# A nanobody against a loop and strands of an N-acetyltransferase domain

A proline sits in a loop of this target, an N-acetyltransferase domain-containing protein, between a histidine and a glutamate. Its ring offers a small nonpolar surface among polar neighbours, and the starting binder, a 112-residue nanobody, surrounds it with aromatic side chains. Every structure and every effect on binding described here comes from computation, and none has been measured.

Target sequence: MIKFISADDVLPLRNTILREGRLTLDECRFKGDDGESAFHLGYYAGDELVCVASFHLQQHPEFEGAGYQLRGMATAATYQGKGIGNQLVNFAIVYMRGQKVNYVWCNARKVAAKFYASLGFEIISEEFDIPGIGPHYVMYLKIQ

Starting nanobody: EVQLVESGGGLVQAGGSLRLSCVASGINISGHFLAWYRQPPGNERDWVATIKGRSTKYADSVKGRFTVSRDNAKNTLYLQMNSLEPEDTATYYCWDVYIDIWGQGTLVTVSS

Computed backbone of the complex, before any changes:
């Protein structure tokens, strides 16, 4: 079951999945999580929150119109590879289309590029490295 | 620890000039996709300028008045702002688009 959740609710999975559990919850916050137009989604398996993603209203410098940046995509280890992330992002795409958003983009890890490509995202940058995390692409999806 | 720190903001009269600096630490910004944004009081952040490699781009509202540049030896991004107008009043932020890190901002106030 997919729900809109709070900025606080995403922090445990961000820490566990994206930071190997090494941070405090406050250290897992992104600048803009509390932004007026920001939203956060969670996928619940029963009462357990097993997937999260955050969306910040943030124009990419190369594109016009209203754009959201997808950040902090994290799926609990025992629930990975089951299509849950695809369902959550598809829900977000439908929601943003209803809000007349023009596109969504992310700085995708190279190892996740196939996941985003399966959702219709396109690579729009050369590969770049983020120190300590690895190679990335900017990936973009026009919302029609 | 990766940080971007803006400085050089302040109070200036219309027609004046300021140079903003964004000093990076913990990363080398050479070749990075860097941007300046500004947030006027009570408004959302607006794009100002980008630099990617040797390519620069500017918002129409600042073309001819603002210049973005990068000094790789000092690991610093600059914004030269000339012919300032009261509508340029905002908190200015630097952003490394590739690594998704923002500075804390520096306030520019342009008085008439």
């Amino acid at each position: 079951m997919i729900k809109f959740i709070s900025a606080d609710d995403v922090l445990p999975l961000r820490n566990t999945i994206l930071r190997e559990g090494r941070l405090t919850l406050d250290e897992c916050r992104f600048k803009g999580d509390d932004g007026e137009s920001a939203f956060h989604l969670g996928y619940y398996a029963g009462d357990e929150l097993v997937c999260v993603a955050s969306f910040h209203l943030q124009q990419h410098p190369e594109f016009e119109g209203a754009g959201y940046q997808l950040r902090g995509m994290a799926t609990a280890a025992t629930y990975q590879g089951k299509g849950i992330g695809n369902q959550l992002v598809n829900f977000a795409i439908v929601y943003m289309r209803g809000q007349k958003v023009n596109y969504v983009w992310c700085n995708a890890r190279k190892v996740a590029a196939k996941f985003y490509a399966s959702l219709g995202f396109e690579i729009i940058s050369e590969e770049f490295d983020i120190p300590g995390i690895g190679p990335h692409y900017v990936m973009y999806l026009k919302i029609q | 620890e990766v940080q971007l720190v803006e400085s050089g903001g302040g109070l200036v009269q219309a027609g004046g000039s300021l140079r903003l600096s964004c000093v990076a630490s913990g990363i080398n910004i050479s070749g990075h996709f860097l941007a300046w944004y500004r947030q006027p009081p009570g408004n959302e952040r607006d794009w100002v300028a980008t630099i990617k490699g040797r390519s620069t781009k500017y918002a129409d509202s600042v073309k001819g008045r603002f210049t973005v540049s990068r000094d790789n030896a000092k690991n610093t991004l600059y914004l030269q702002m000339n012919s300032l107008e009261p509508e340029d009043t905002a908190t200015y932020y630097c952003w490394d688009v590739y690594i998704d890190i923002w500075g804390q901002g520096t306030l520019v106030t342009v008085s008439s």

Residues are numbered sequentially along each chain, not by an antibody scheme. The proline is the target's P61, and the nanobody's F33, Y37, W47, T50 and W95 all rest against it. The nanobody's CDR3 loop also runs along the target's strands, reaching Q69, R71, N107, F128 and I130. Each trial makes one mutation in the running best, which at first is the starting design.

## The charged end of CDR3

What does D100N do? The nanobody's D100 forms a salt bridge with the target's R71 and a hydrogen bond with Q69. Removing its charge leaves predicted binding about the same, and D100 stays. The asparagine only grazes the target's Q69, R71 and N107, which suggests that the original polar contacts add little overall, perhaps because water competes for them.

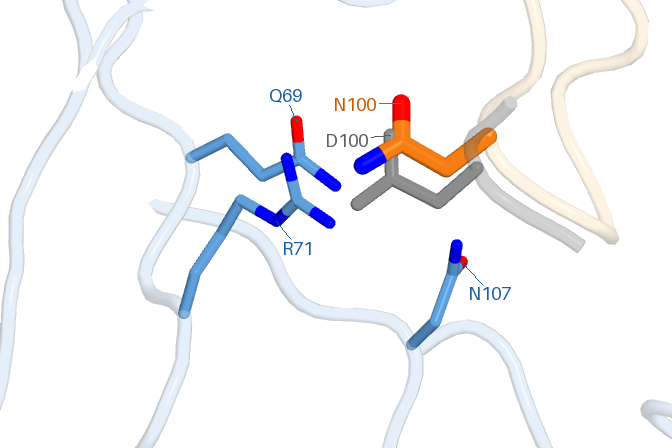
D100N beside the target's Q69, R71 and N107, with the old side chain gray, the new one orange and target residues blue, as in all the close-ups. Here and below, any dashes link polar atoms that lie close in one sampled model; the text counts only contacts that most of the models share.

## The proline loop

How does T50V fare? T50, in the nanobody's CDR2, lies against the target's P61, and valine swaps its hydroxyl for a methyl group. The result is a predicted loss, so threonine remains. The model cannot place this variant with confidence, leaving no contacts to explain why, but extra nonpolar character alone is evidently not enough here.

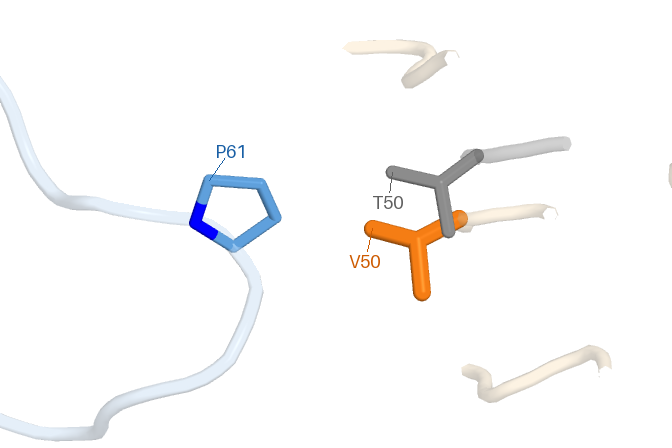
T50V next to the target's P61.

What about F33L, in CDR1? The nanobody's phenylalanine spans the target's H60, P61 and E62. Leucine brings a predicted gain and joins the running best. It packs against E62 alone, but the nanobody's A35 now meets P61, and its Y98 reaches the target's V138. Removing the bulky ring may let the two proteins settle closer together.

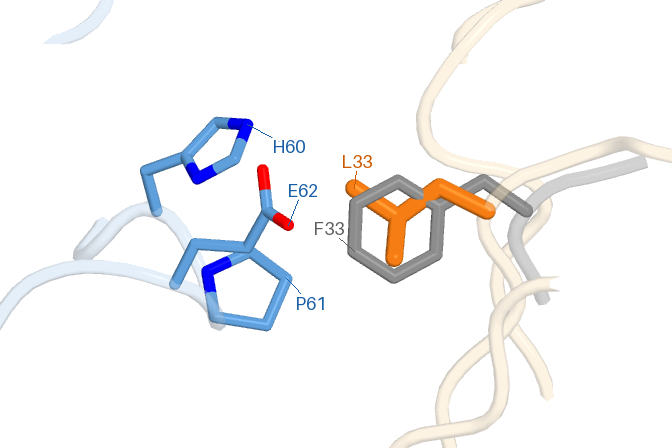
F33L with the target's H60, P61 and E62.

## CDR3 beside I130

Does I99V make a difference? The nanobody's I99 leans on the target's I130, one nonpolar side chain against another. Predicted binding is essentially unchanged, and the mutation is not kept. Valine still touches I130, so the carbon it lacks seems to contribute little.

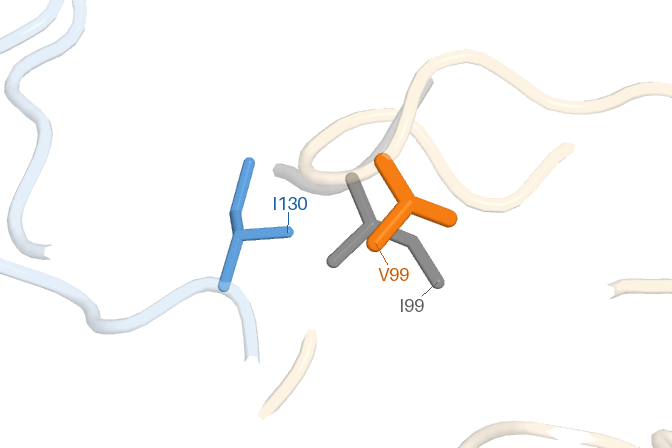
I99V beside the target's I130.

And what happens with I99M, at the same contact with I130? This gives a predicted gain, and M99 is carried forward. Methionine also packs against I130, while the nanobody's I27 slips away from the target's P131 and its L33 from E62. The contacts do not explain the gain, though a long, flexible side chain may fit this surface better than branched isoleucine or valine.

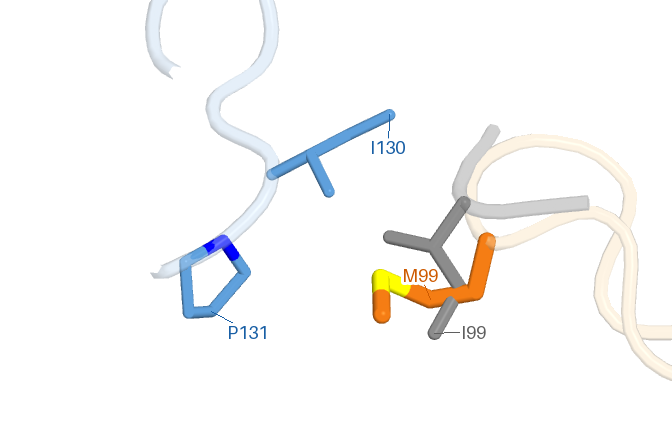
I99M with the target's I130 and P131.

## The side chains around P61

What follows from L33V? In the running best, the nanobody's L33 now only brushes the target's H60, P61 and E62. Even so, valine causes a large predicted loss and is dropped. No reliable binding pose emerges. Valine is shorter and branches at the beta carbon, next to the backbone, and either feature could matter.

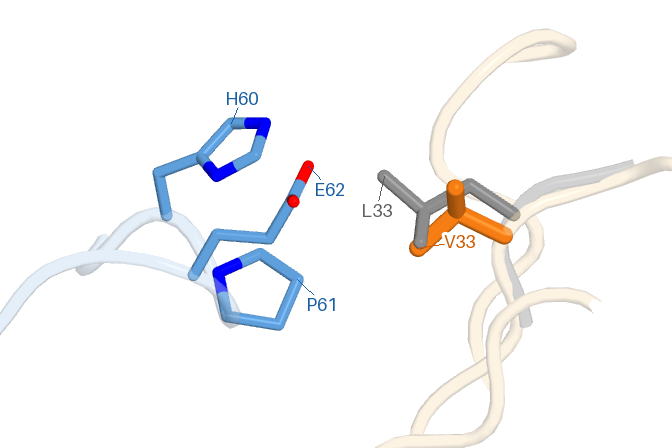
L33V near the target's H60, P61 and E62.

How does T50M compare with the threonine that rests on the target's P61? Methionine earns a predicted gain and enters the running best. It keeps the P61 contact, while the nanobody's L33 packs against the target's E62 again and its K52 forms a salt bridge with that glutamate. The nanobody's R45 also comes near the target's K31, a pairing of like charges. Since valine did worse than threonine, the benefit probably comes from methionine's reach and flexibility.

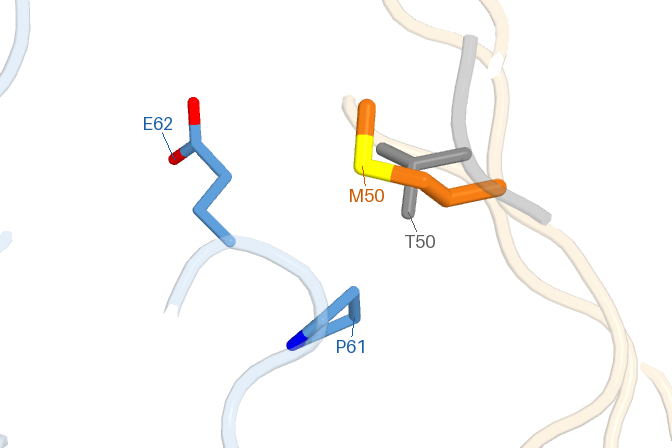
T50M with the target's P61 and E62.

What is the effect of W95M? The nanobody's W95, in CDR3, lies against the target's Q58, P61 and W105, linking loop and strands. The mutation produces a predicted loss, and tryptophan stays. Methionine makes only glancing contact with the target's Q58 and Q69. The nanobody's Y37 trades a hydrogen bond to Q59 for bonding and packing with Q58, and its E44 bonds to the backbone of the target's S37. These shifts apparently cannot replace the broad, flat ring.

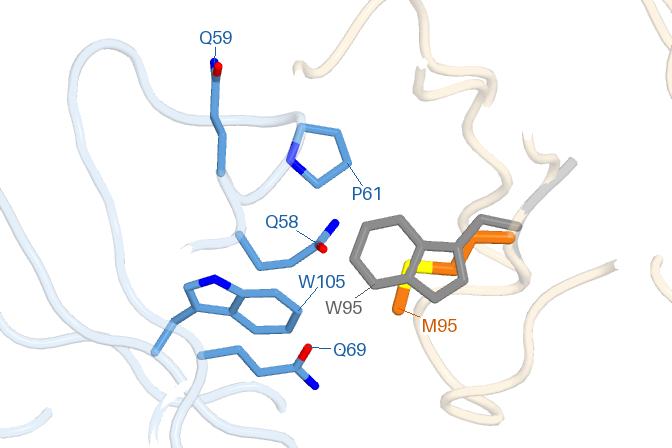
W95M among the target's Q58, Q59, P61, Q69 and W105.

What comes of A35Q? The nanobody's A35 touches the target's P61 with just a methyl group. A large predicted loss follows, and glutamine is set aside. The pose is too uncertain to read, but a long polar side chain plausibly finds no room against the proline.

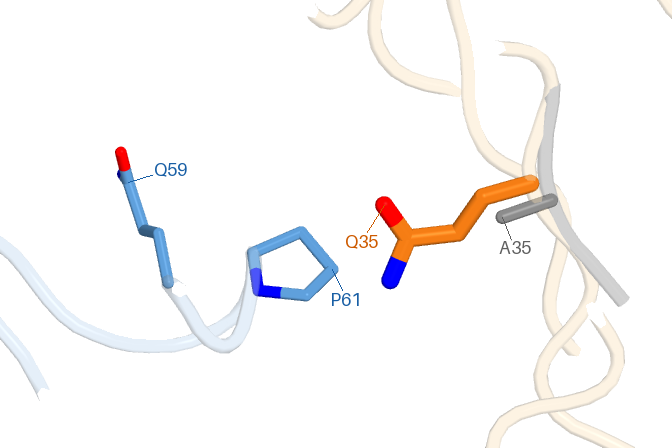
A35Q beside the target's Q59 and P61.

Would A35N, a shorter amide in place of the same methyl against P61, behave differently? It too is a large predicted loss, so alanine remains. Asparagine does contact P61, but the nanobody's L33 loses the target's E62 and its Y37 loses a hydrogen bond to Q59. Both amides suggest a tight spot, although size and polarity cannot be separated here.

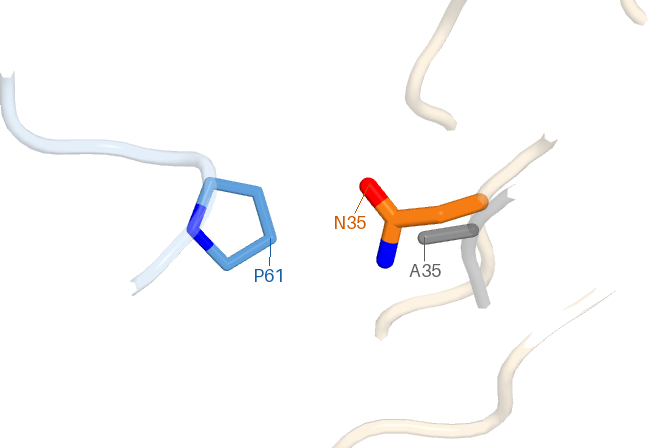
A35N next to the target's P61.

What does L33I change? The nanobody's L33 is packed against the target's E62, and isoleucine has the same atoms with the branch moved inward. The predicted loss is large, and leucine is retained. Isoleucine scarcely reaches H60 and E62, and the nanobody's Y37 switches a hydrogen bond from the target's Q59 to Q58. With size held constant, shape is the likely cause, and valine shares that inward branch.

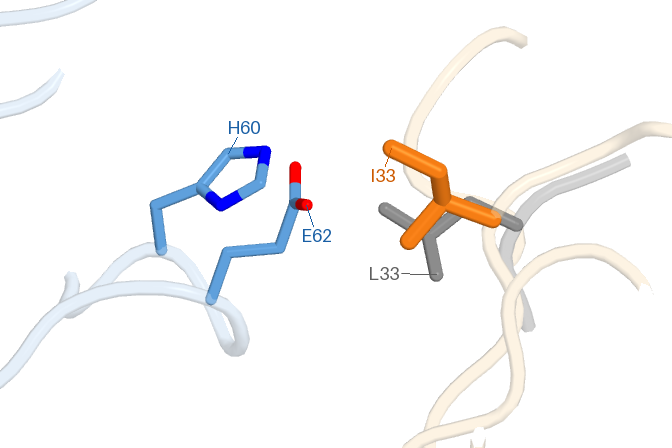
L33I with the target's H60 and E62.

## The strand edge and CDR1

How does Y98T play out? The nanobody's Y98 hydrogen-bonds through its backbone to the target's N107 and lays its side chain on F128 and V138. Threonine leads to a large predicted loss and is not adopted. The complex has no dependable pose, but a small side chain probably cannot cover that nonpolar patch.

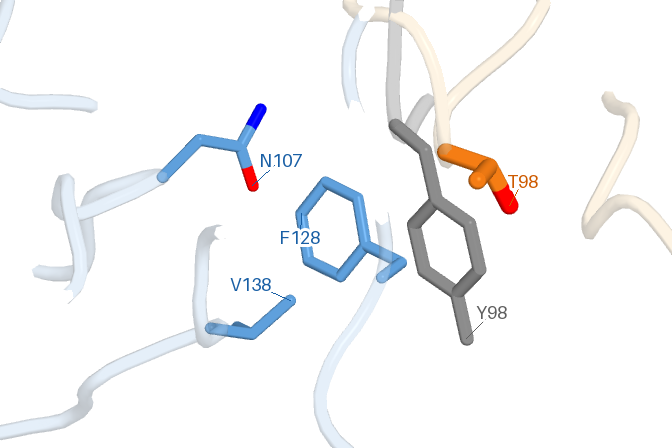
Y98T near the target's N107, F128 and V138.

What happens when L33A trims the leucine lying on the target's E62 to a methyl? Again the predicted loss is large, and L33 stays. Alanine has no consistent contact with the target, and the nanobody's Y37 gives up a hydrogen bond to Q59. Position 33 seems to need a side chain that extends outward without branching near the backbone. Phenylalanine and leucine both qualify, with the smaller leucine favored.

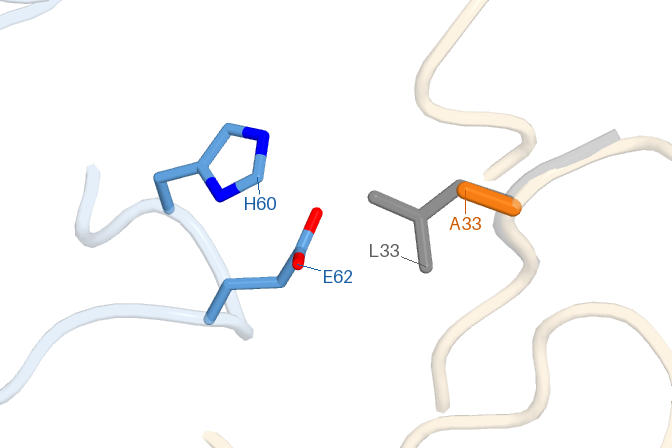
L33A with the target's H60 and E62.

What about Y98P, replacing the tyrosine that meets the target's N107, F128 and V138? Proline brings a large predicted loss, so tyrosine is kept. No trustworthy pose is found. Like threonine, proline lacks the aromatic ring, and it also restricts the backbone and removes its NH, which could disturb the bonding to N107.

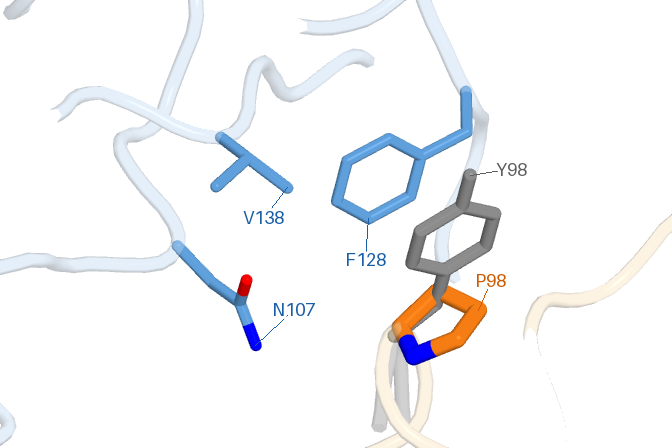
Y98P near the target's N107, F128 and V138.

Does I27W matter? The nanobody's I27, in CDR1, began against the target's P131 but has no lasting target contact in the running best. Tryptophan yields a predicted gain and is carried forward. It makes no steady contact either, so the contacts leave the gain unexplained. An indirect effect on the shape of CDR1 is one possibility.

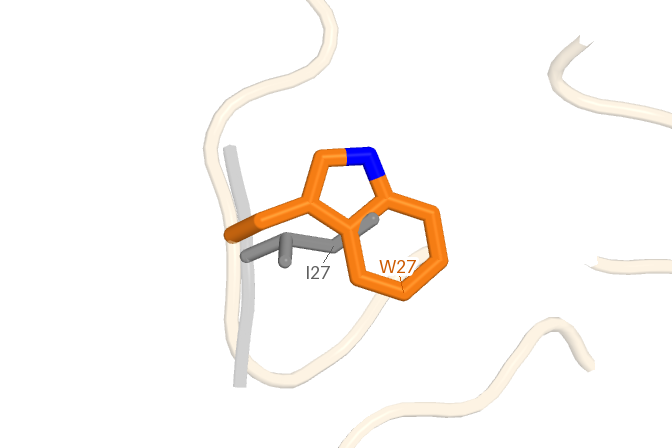
I27W, with no target residue close enough to be drawn.

## The whole interface

The best design overall is I27W+F33L+T50M+I99M, a large predicted gain over the start, with a confidently modelled interface.

Final nanobody: EVQLVESGGGLVQAGGSLRLSCVASGWNISGHLLAWYRQPPGNERDWVAMIKGRSTKYADSVKGRFTVSRDNAKNTLYLQMNSLEPEDTATYYCWDVYMDIWGQGTLVTVSS

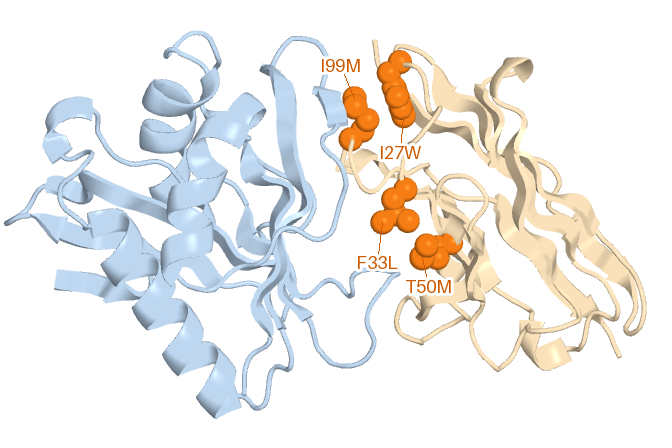
The final complex, with the target pale blue, the nanobody pale orange and the side chains that differ from the start as orange spheres.

## What this target wants from a binder

The predictions favor a close, largely nonpolar enclosure for the target's P61, built from the nanobody's A35, Y37, W47, M50, W95 and V97. Among the variants tried, they prefer tiny alanine at 35, flexible methionine at 50 and broad tryptophan at 95. The nanobody's Y37 and K57 add hydrogen bonds to the target's Q59 and the backbone of E62, though neither was varied.

Along the strands, the predictions favor an aromatic side chain at nanobody position 98 over the target's F128 and V138, and methionine at 99 against I130 and P131. The backbone of V97 and Y98 bonds to the target's N107. The charge on the nanobody's D100 appears dispensable. Leucine at 33 and tryptophan at 27 are also preferred, although neither is a steady contact in the final model.

The predictions argue against alanine or beta-branched side chains at nanobody position 33, amides at 35, valine at 50, methionine at 95, and threonine or proline at 98.